User: The target is a DUF4065 domain-containing protein from Bacillus.

Target sequence: MDGFCTDVLEIAKYFIFKGKNSEKYRVTNTKLHKLLYFSQGFHLAIENKPIFLEEIYMFEHGPLIKSVHEKYRKYTYHTIPEECNDDFSFNQETREFLDDIWNLFKLYTSKVLEEIITNDEPWKRARENLFLYQIPTEPLDLNFTKEYFKKEYIVA

Starting antibody Fv, numbered sequentially along each chain: VH: QVQLVESGGGLVQPGGSLRLSCAASGFTLRKYHMSWVRQAPGKGLEWVSAIYMIGGPTYYADSVKGRFTISRDNSKNTLYLQMNSLRAEDTAVYYCARSDPFRGSVYDFDVWGQGTLVTVSS VL: QSALTQPASVSGSPGQSITISCTGTSSNIGSSNYVSWYQQHPGKAPKLMIYGSSKRASGVSNRFSGSKSGNTASLTISGLQAGDEADYYCSSFDDDLVAWVFGTGTKVEIK

Backbone model:
Amino acid sequence: MDGFCTDVLEIAKYFIFKGKNSEKYRVTNTKLHKLLYFSQGFHLAIENKPIFLEEIYMFEHGPLIKSVHEKYRKYTYHTIPEECNDDFSFNQETREFLDDIWNLFKLYTSKVLEEIITNDEPWKRARENLFLYQIPTEPLDLNFTKEYFKKEYIVA
Amino acid sequence: QVQLVESGGGLVQPGGSLRLSCAASGFTLRKYHMSWVRQAPGKGLEWVSAIYMIGGPTYYADSVKGRFTISRDNSKNTLYLQMNSLRAEDTAVYYCARSDPFRGSVYDFDVWGQGTLVTVSS
Amino acid sequence: QSALTQPASVSGSPGQSITISCTGTSSNIGSSNYVSWYQQHPGKAPKLMIYGSSKRASGVSNRFSGSKSGNTASLTISGLQAGDEADYYCSSFDDDLVAWVFGTGTKVEIK
């Protein structure tokens, strides 16, 4: 790893900013974690490295990132209030990647994303030995997730 | 080579129905966003409908909402547009078009078929 | 049906440069949504020329360049050639309409 990864909270703030001033595109707490999961999965598959280092845990309804959860947990299914300006320090390649993720998923609801994720192999593998609602103790396997995204979502 | 070939156009009376097909070759259709774009004779381009690669949600222009249905059959690598309750205003060449959501841009149409003509006239 | 506004025609002599404007609103071109440009010869399907507002599609001559500022995008064709005679359309996604929108089209004529 060459030491360039983005703080997951900065990516989270960026997606909240992108949904700013729009009833159609506003970001909820539950959708935010799913956007971050897809960001990581596609970045691993396309760039062969993570976009952030924070771990993802697969809960019964989808991915959770602890620091993001702590910051935004009080909003649950509600829109997260926009709190930042467009002063993000992403390089051009990272910003373009995140814009591609945003535009890919901005029309999806959290419920549709949940259905997709909970039918994908990374979630199934992470949950296969857990009871419903059991708290995961192991992070998402990034190598497995990378290979799944390459196979399922990326054209060779 | 990457190719899209539309078929199923023709003459239909107002209120009638028609189903367009778009056969894709040289790429896997389900891994791209796919759209229908139409062009009335002597007029400009108008986006009609899209189906997104992940999960397959569908979107429609207001002018066709409730009358047209986009779908795909991934096993046949084929896109469809079911057009019901056709109107004279639907007369156009219909193109299928491909979008790659992961180029360093969003939602351009990088591959187009040759188009199929739909004429709605009594 | 209203779309992105383009001039109906633009003309130039062989070898000259021309610019086609494409004017929209803050919900499309004026947003962070990218602009694309299409060339269409008579009787043919459109061909992608510019994507991401300023990036050339594969196989497109460096005589073609795109840009945007505010609510206006521009396509510039330098070294104008007979083969450039065609209709040109801009396109963007409109966040309010939740739809792709095209420009009204510009016919490029070589004098």

All structures and effects on binding here come from computed models, not measurements.

What do heavy F102L and light F93Y do?

Model: This mutant scores below the starting design, which remains the parent sequence. Heavy Phe102 rests against the target's Phe42, Ile46 and Leu104, whereas leucine reaches only Phe42 and Ile154. Light Tyr93 keeps the target's Lys106 but loses Leu107. Reduced hydrophobic contact at either site could be responsible.

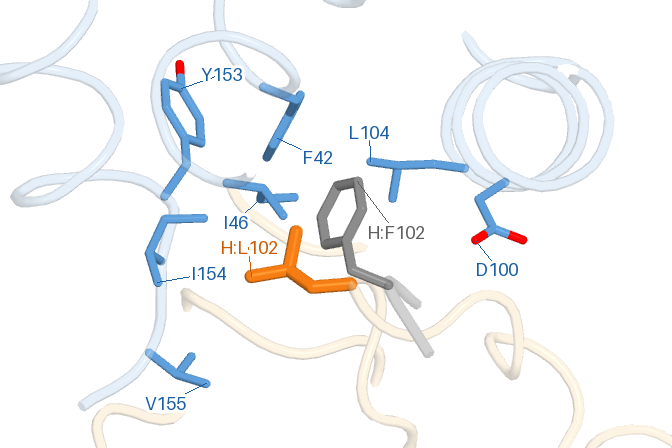
Heavy F102L near the target's Phe42, Ile46, Leu104 and Ile154, with the old side chain gray, the new one orange and target residues blue. The close-ups each come from a single predicted structure, whose polar contacts are dashed; the description keeps to bonds found in a majority of the models.

User: What about heavy I54Y with heavy V106K?

Model: The pair scores far below the parent sequence. Heavy Ile54 sits among the target's Phe42, Phe105, Ile116 and Tyr153. Tyrosine hydrogen-bonds to the target's Glu152 but loses both phenylalanines and a backbone hydrogen bond to Tyr108. Heavy Lys106 brings a charge beside the target's Leu104. Either edit may suit its nonpolar surroundings poorly.

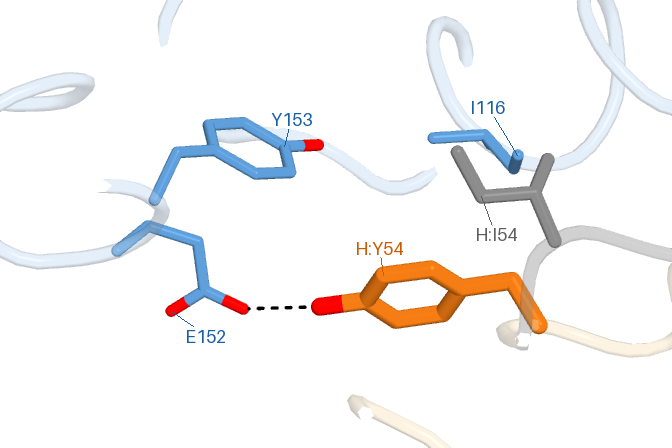
Heavy I54Y with the target's Ile116, Glu152 and Tyr153, the old binder overlaid on the new pose.

User: And heavy K31D with heavy Y32I?

Model: These score far below the parent sequence. Heavy Lys31 hydrogen-bonds to the backbone of the target's Lys151 and Ile154, while the short, acidic aspartate only touches Tyr153. Heavy Ile32 preserves contact with the target's Val155. Heavy Ile54 also loses the target's Phe42 and Phe105, suggesting the disturbance spreads.

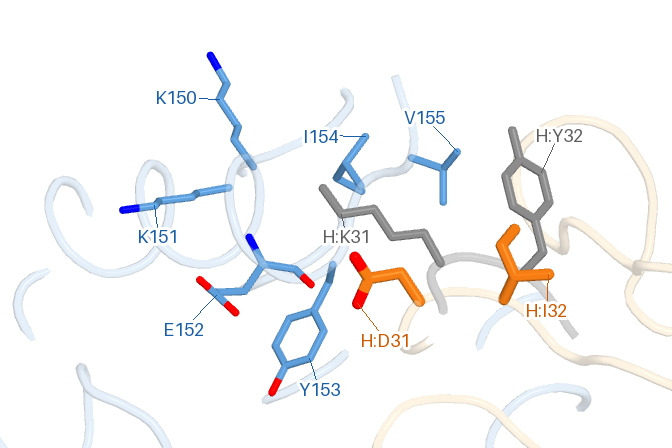
Heavy K31D and Y32I beside the target's Lys150 through Val155.

User: How do heavy Y59L and light D95Y fare?

Model: They score level with the parent sequence. Heavy Leu59 still meets the target's Leu107. Light Tyr95 trades aspartate's salt bridge with the target's Lys106 for packing against it and a hydrogen bond to Asn103, perhaps an even exchange.

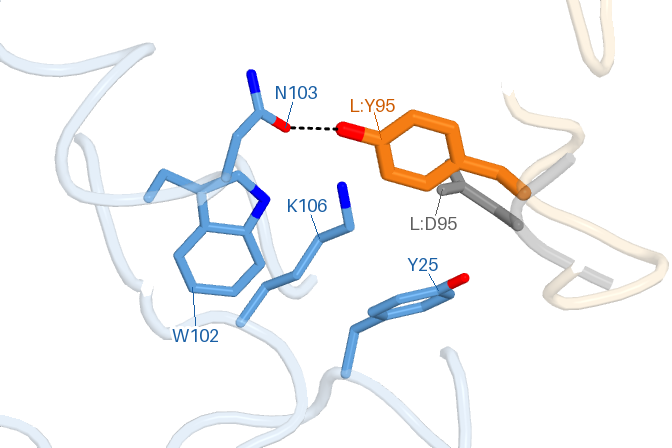
Light D95Y near the target's Tyr25, Asn103 and Lys106.

User: What happens with heavy M53Y and heavy P57L?

Model: The mutant scores above the parent sequence and replaces it. Heavy Tyr53 lies against the target's Tyr153, as methionine does, and adds a hydrogen bond to its backbone. Heavy Leu57 retains proline's contact with the target's Tyr108 and also reaches Val112. Either addition may help.

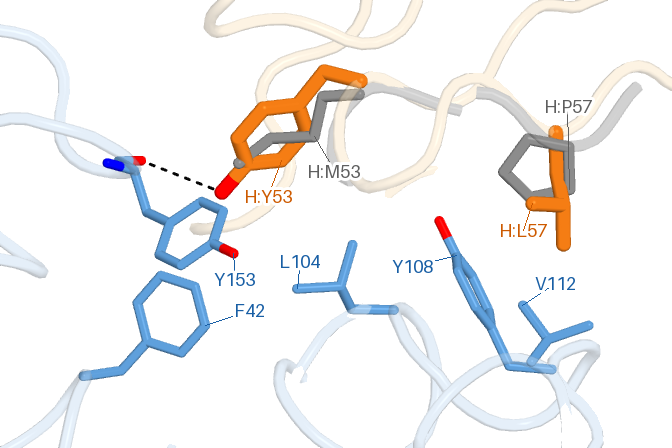
Heavy M53Y and P57L with the target's Tyr108, Val112 and Tyr153.

User: What of heavy D108A and light S32D?

Model: Together they score above the parent sequence, and both are kept. Light Asp32 turns serine's hydrogen bond with the target's Lys18 into a salt bridge, a plausible source of the gain. Heavy position 108 has no lasting target contact in either form, though an indirect effect is possible.

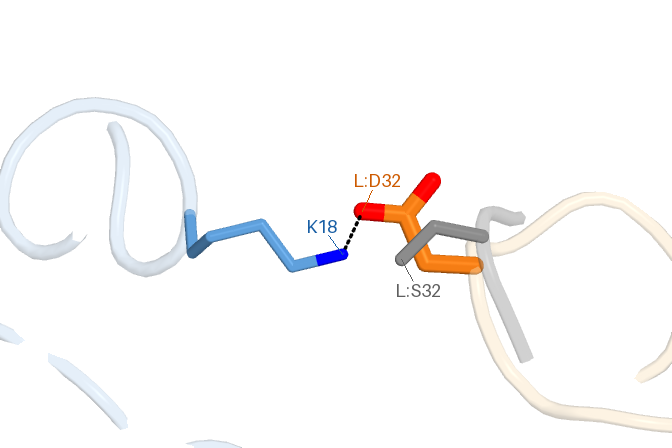
Light S32D beside the target's Lys18.

User: What if heavy R30N accompanies heavy Y32H?

Model: The score is essentially unchanged, so the parent sequence stays. Heavy Asn30 gives up arginine's salt bridge with the target's Glu152 and its hydrogen bonds to the target backbone, while heavy His32 only grazes the target's Val155. These contacts seem to contribute little.

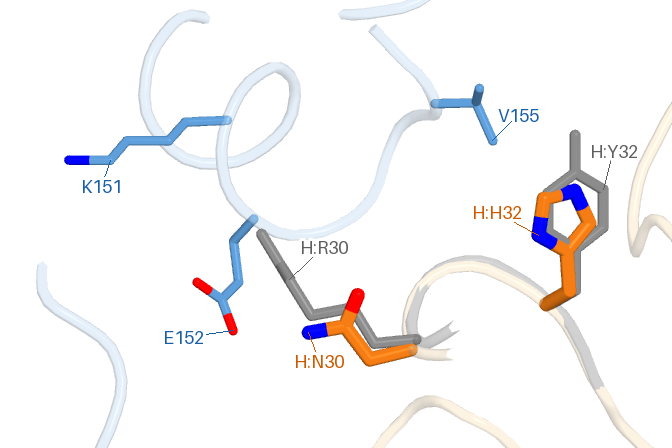
Heavy R30N and Y32H near the target's Lys151, Glu152 and Val155.

User: And heavy Y52R with heavy Y59F?

Model: This mutant roughly ties the parent sequence. Heavy Arg52 loses tyrosine's contact with the target's Leu107 but keeps Tyr108 and hydrogen-bonds to the backbone of Asn103 and Leu104, which may compensate. Heavy Phe59 covers the target's Leu107 without needing a hydroxyl.

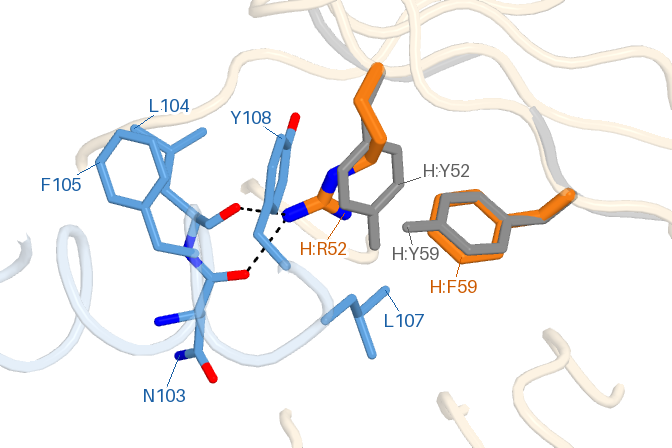
Heavy Y52R and Y59F with the target's Asn103, Leu104, Leu107 and Tyr108.

User: How about heavy H33N, Y59V and V106I with light S53N?

Model: The combination scores above the parent sequence, and all four edits carry forward. Heavy Ile106, slightly longer than valine, adds the target's Leu104 to its contact with Asn103. Heavy Val59 largely withdraws from the target's Leu107, which heavy Leu57 now meets. Heavy position 33 only brushes the target's Leu104 either way, and light position 53 makes no stable contact. Better coverage of that leucine may help, but no edit can be singled out.

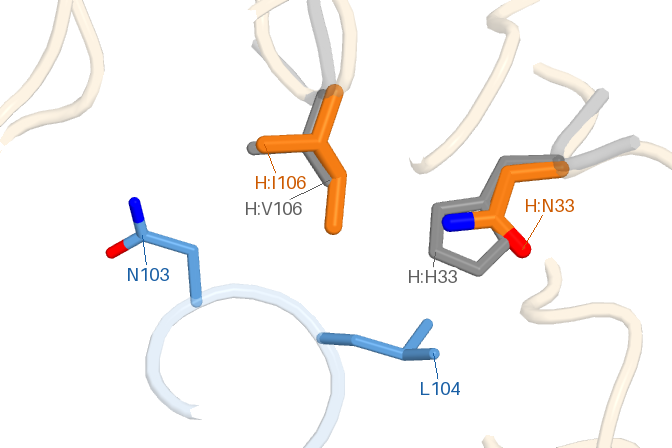
Heavy V106I and H33N beside the target's Asn103 and Leu104.

User: What comes of heavy Y52F and heavy I106A?

Model: They score on a par with the parent sequence. Heavy Phe52 keeps the target's Leu107 and Tyr108, and heavy Ala106 hardly reaches the target's Asn103. Both lose the target's Leu104, which cautions against crediting that contact alone for the previous gain.

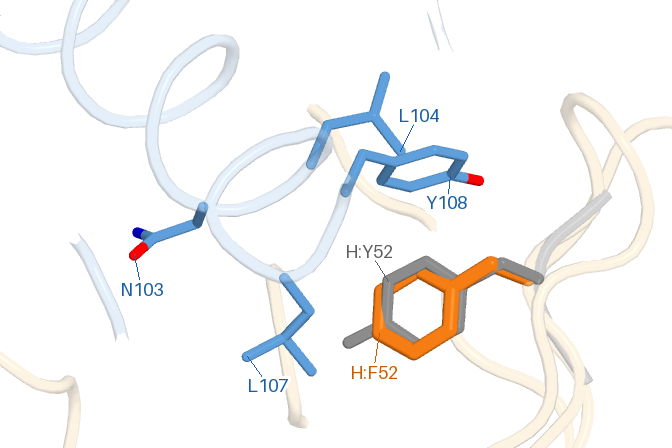
Heavy Y52F with the target's Asn103, Leu104, Leu107 and Tyr108.

User: And heavy I54L with heavy F109M?

Model: The score stays close to the parent sequence's. Heavy Leu54 loses the target's Phe42 but keeps Phe105, Ile116 and Tyr153 and adds packing against Leu104 and Tyr108. An aliphatic side chain of equal size apparently fits. Heavy position 109 has no persistent target contact before or after.

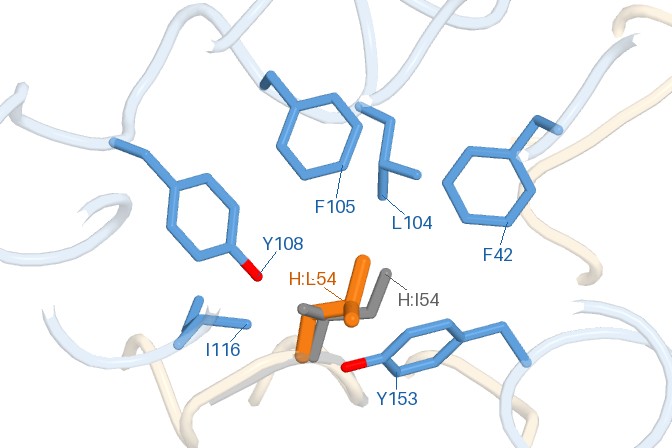
Heavy I54L among the target's Phe42, Leu104, Phe105, Tyr108, Ile116 and Tyr153.

User: What do heavy N33D and light N33Q do?

Model: They score below the parent sequence. Light Asn33 hydrogen-bonds to the target's Lys106, a bond the longer glutamine loses. Heavy Asp33 still just skims the target's Leu104, but now puts a charge near that nonpolar side chain. Either change could be costly.

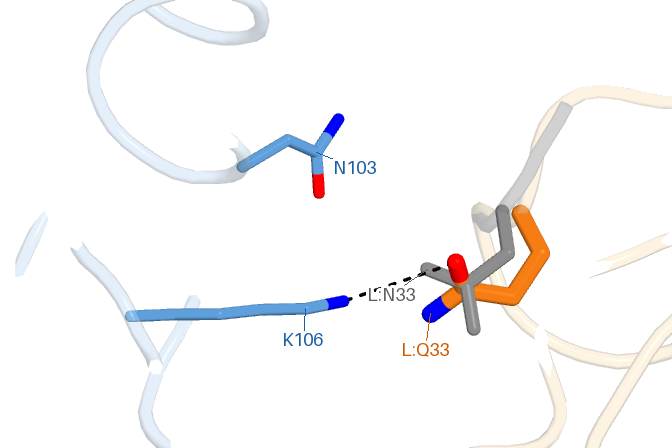
Light N33Q near the target's Asn103 and Lys106.

User: What about heavy Y53N, I54W and Y107F with light F93P?

Model: This mutant scores far below the parent sequence. Heavy Asn53 loses both tyrosine's packing and its hydrogen bond with the target's Tyr153, and light Pro93 abandons the target's Lys106 and Leu107. Heavy Phe107 lacks the hydroxyl for hydrogen bonds to the target's Asn103 and Lys106. Heavy Trp54 keeps isoleucine's partners and adds others, so contacts alone do not implicate it.

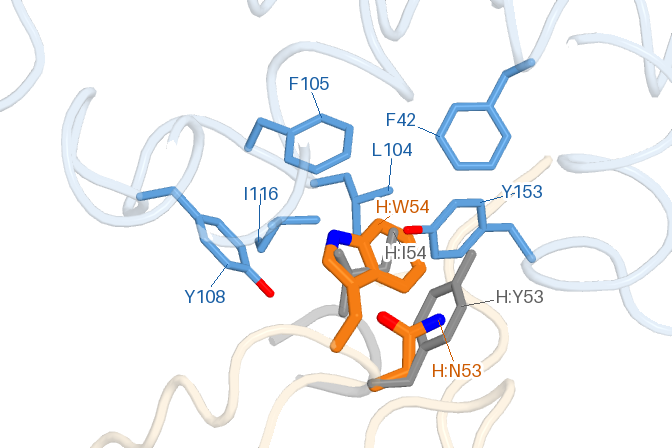
Heavy I54W and Y53N with the target's Phe42, Leu104, Phe105, Tyr108, Ile116 and Tyr153.

User: And heavy R30K with heavy Y107G?

Model: The pair scores about even with the parent sequence. Heavy Lys30 loses the salt bridge to the target's Glu152, and heavy Gly107 loses hold of the target's Asn103 and Lys106. The contacts do not explain this tolerance, but it suggests the previous drop stems mainly from edits other than heavy Y107F.

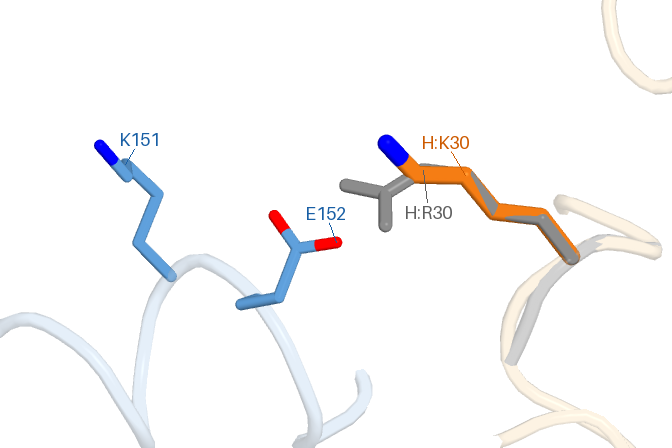
Heavy R30K near the target's Lys151 and Glu152.

User: Which design is best overall?

Model: The one carrying heavy H33N, M53Y, P57L, Y59V, V106I and D108A with light S32D and S53N. It scores far above the start, and its interface is predicted with confidence.

Final sequence: VH: QVQLVESGGGLVQPGGSLRLSCAASGFTLRKYNMSWVRQAPGKGLEWVSAIYYIGGLTVYADSVKGRFTISRDNSKNTLYLQMNSLRAEDTAVYYCARSDPFRGSIYAFDVWGQGTLVTVSS VL: QSALTQPASVSGSPGQSITISCTGTSSNIGSDNYVSWYQQHPGKAPKLMIYGNSKRASGVSNRFSGSKSGNTASLTISGLQAGDEADYYCSSFDDDLVAWVFGTGTKVEIK

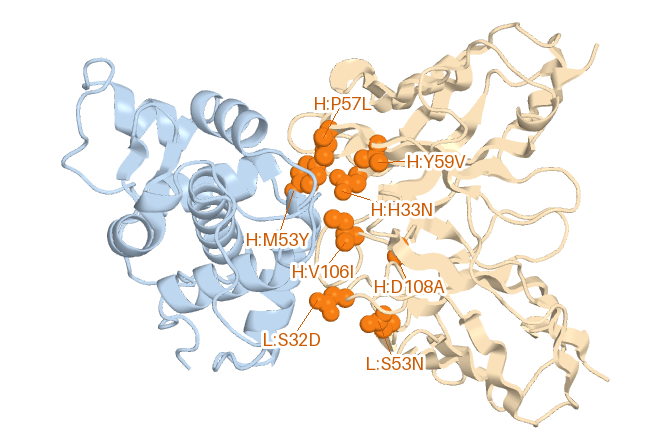
The final complex, with the target pale blue, the binder pale orange and side chains that differ from the start as orange spheres.

User: What does this target want from a binder?

Model: The predictions favor hydrophobic cover for the target's Phe42, Ile46, Leu104, Phe105, Leu107, Tyr108, Ile116 and Tyr153. The heavy chain supplies it through tyrosine at 53, isoleucine or leucine at 54, leucine at 57 and phenylalanine at 102, helped by light Phe93. Around this patch, they favor light Asp32 opposite the target's Lys18, light Asn33 at its Lys106, and heavy Lys31 along its C-terminal backbone. Heavy positions 30, 52, 59 and 107 and light 95 appear more forgiving.

Lower-scoring mutants suggest avoiding large aromatics at heavy 54, smaller side chains at heavy 53 or 102, acids at heavy 31 or 33, lysine at heavy 106, and replacement of light Asn33 or Phe93. Because the edits come in combinations, each of these preferences remains an inference.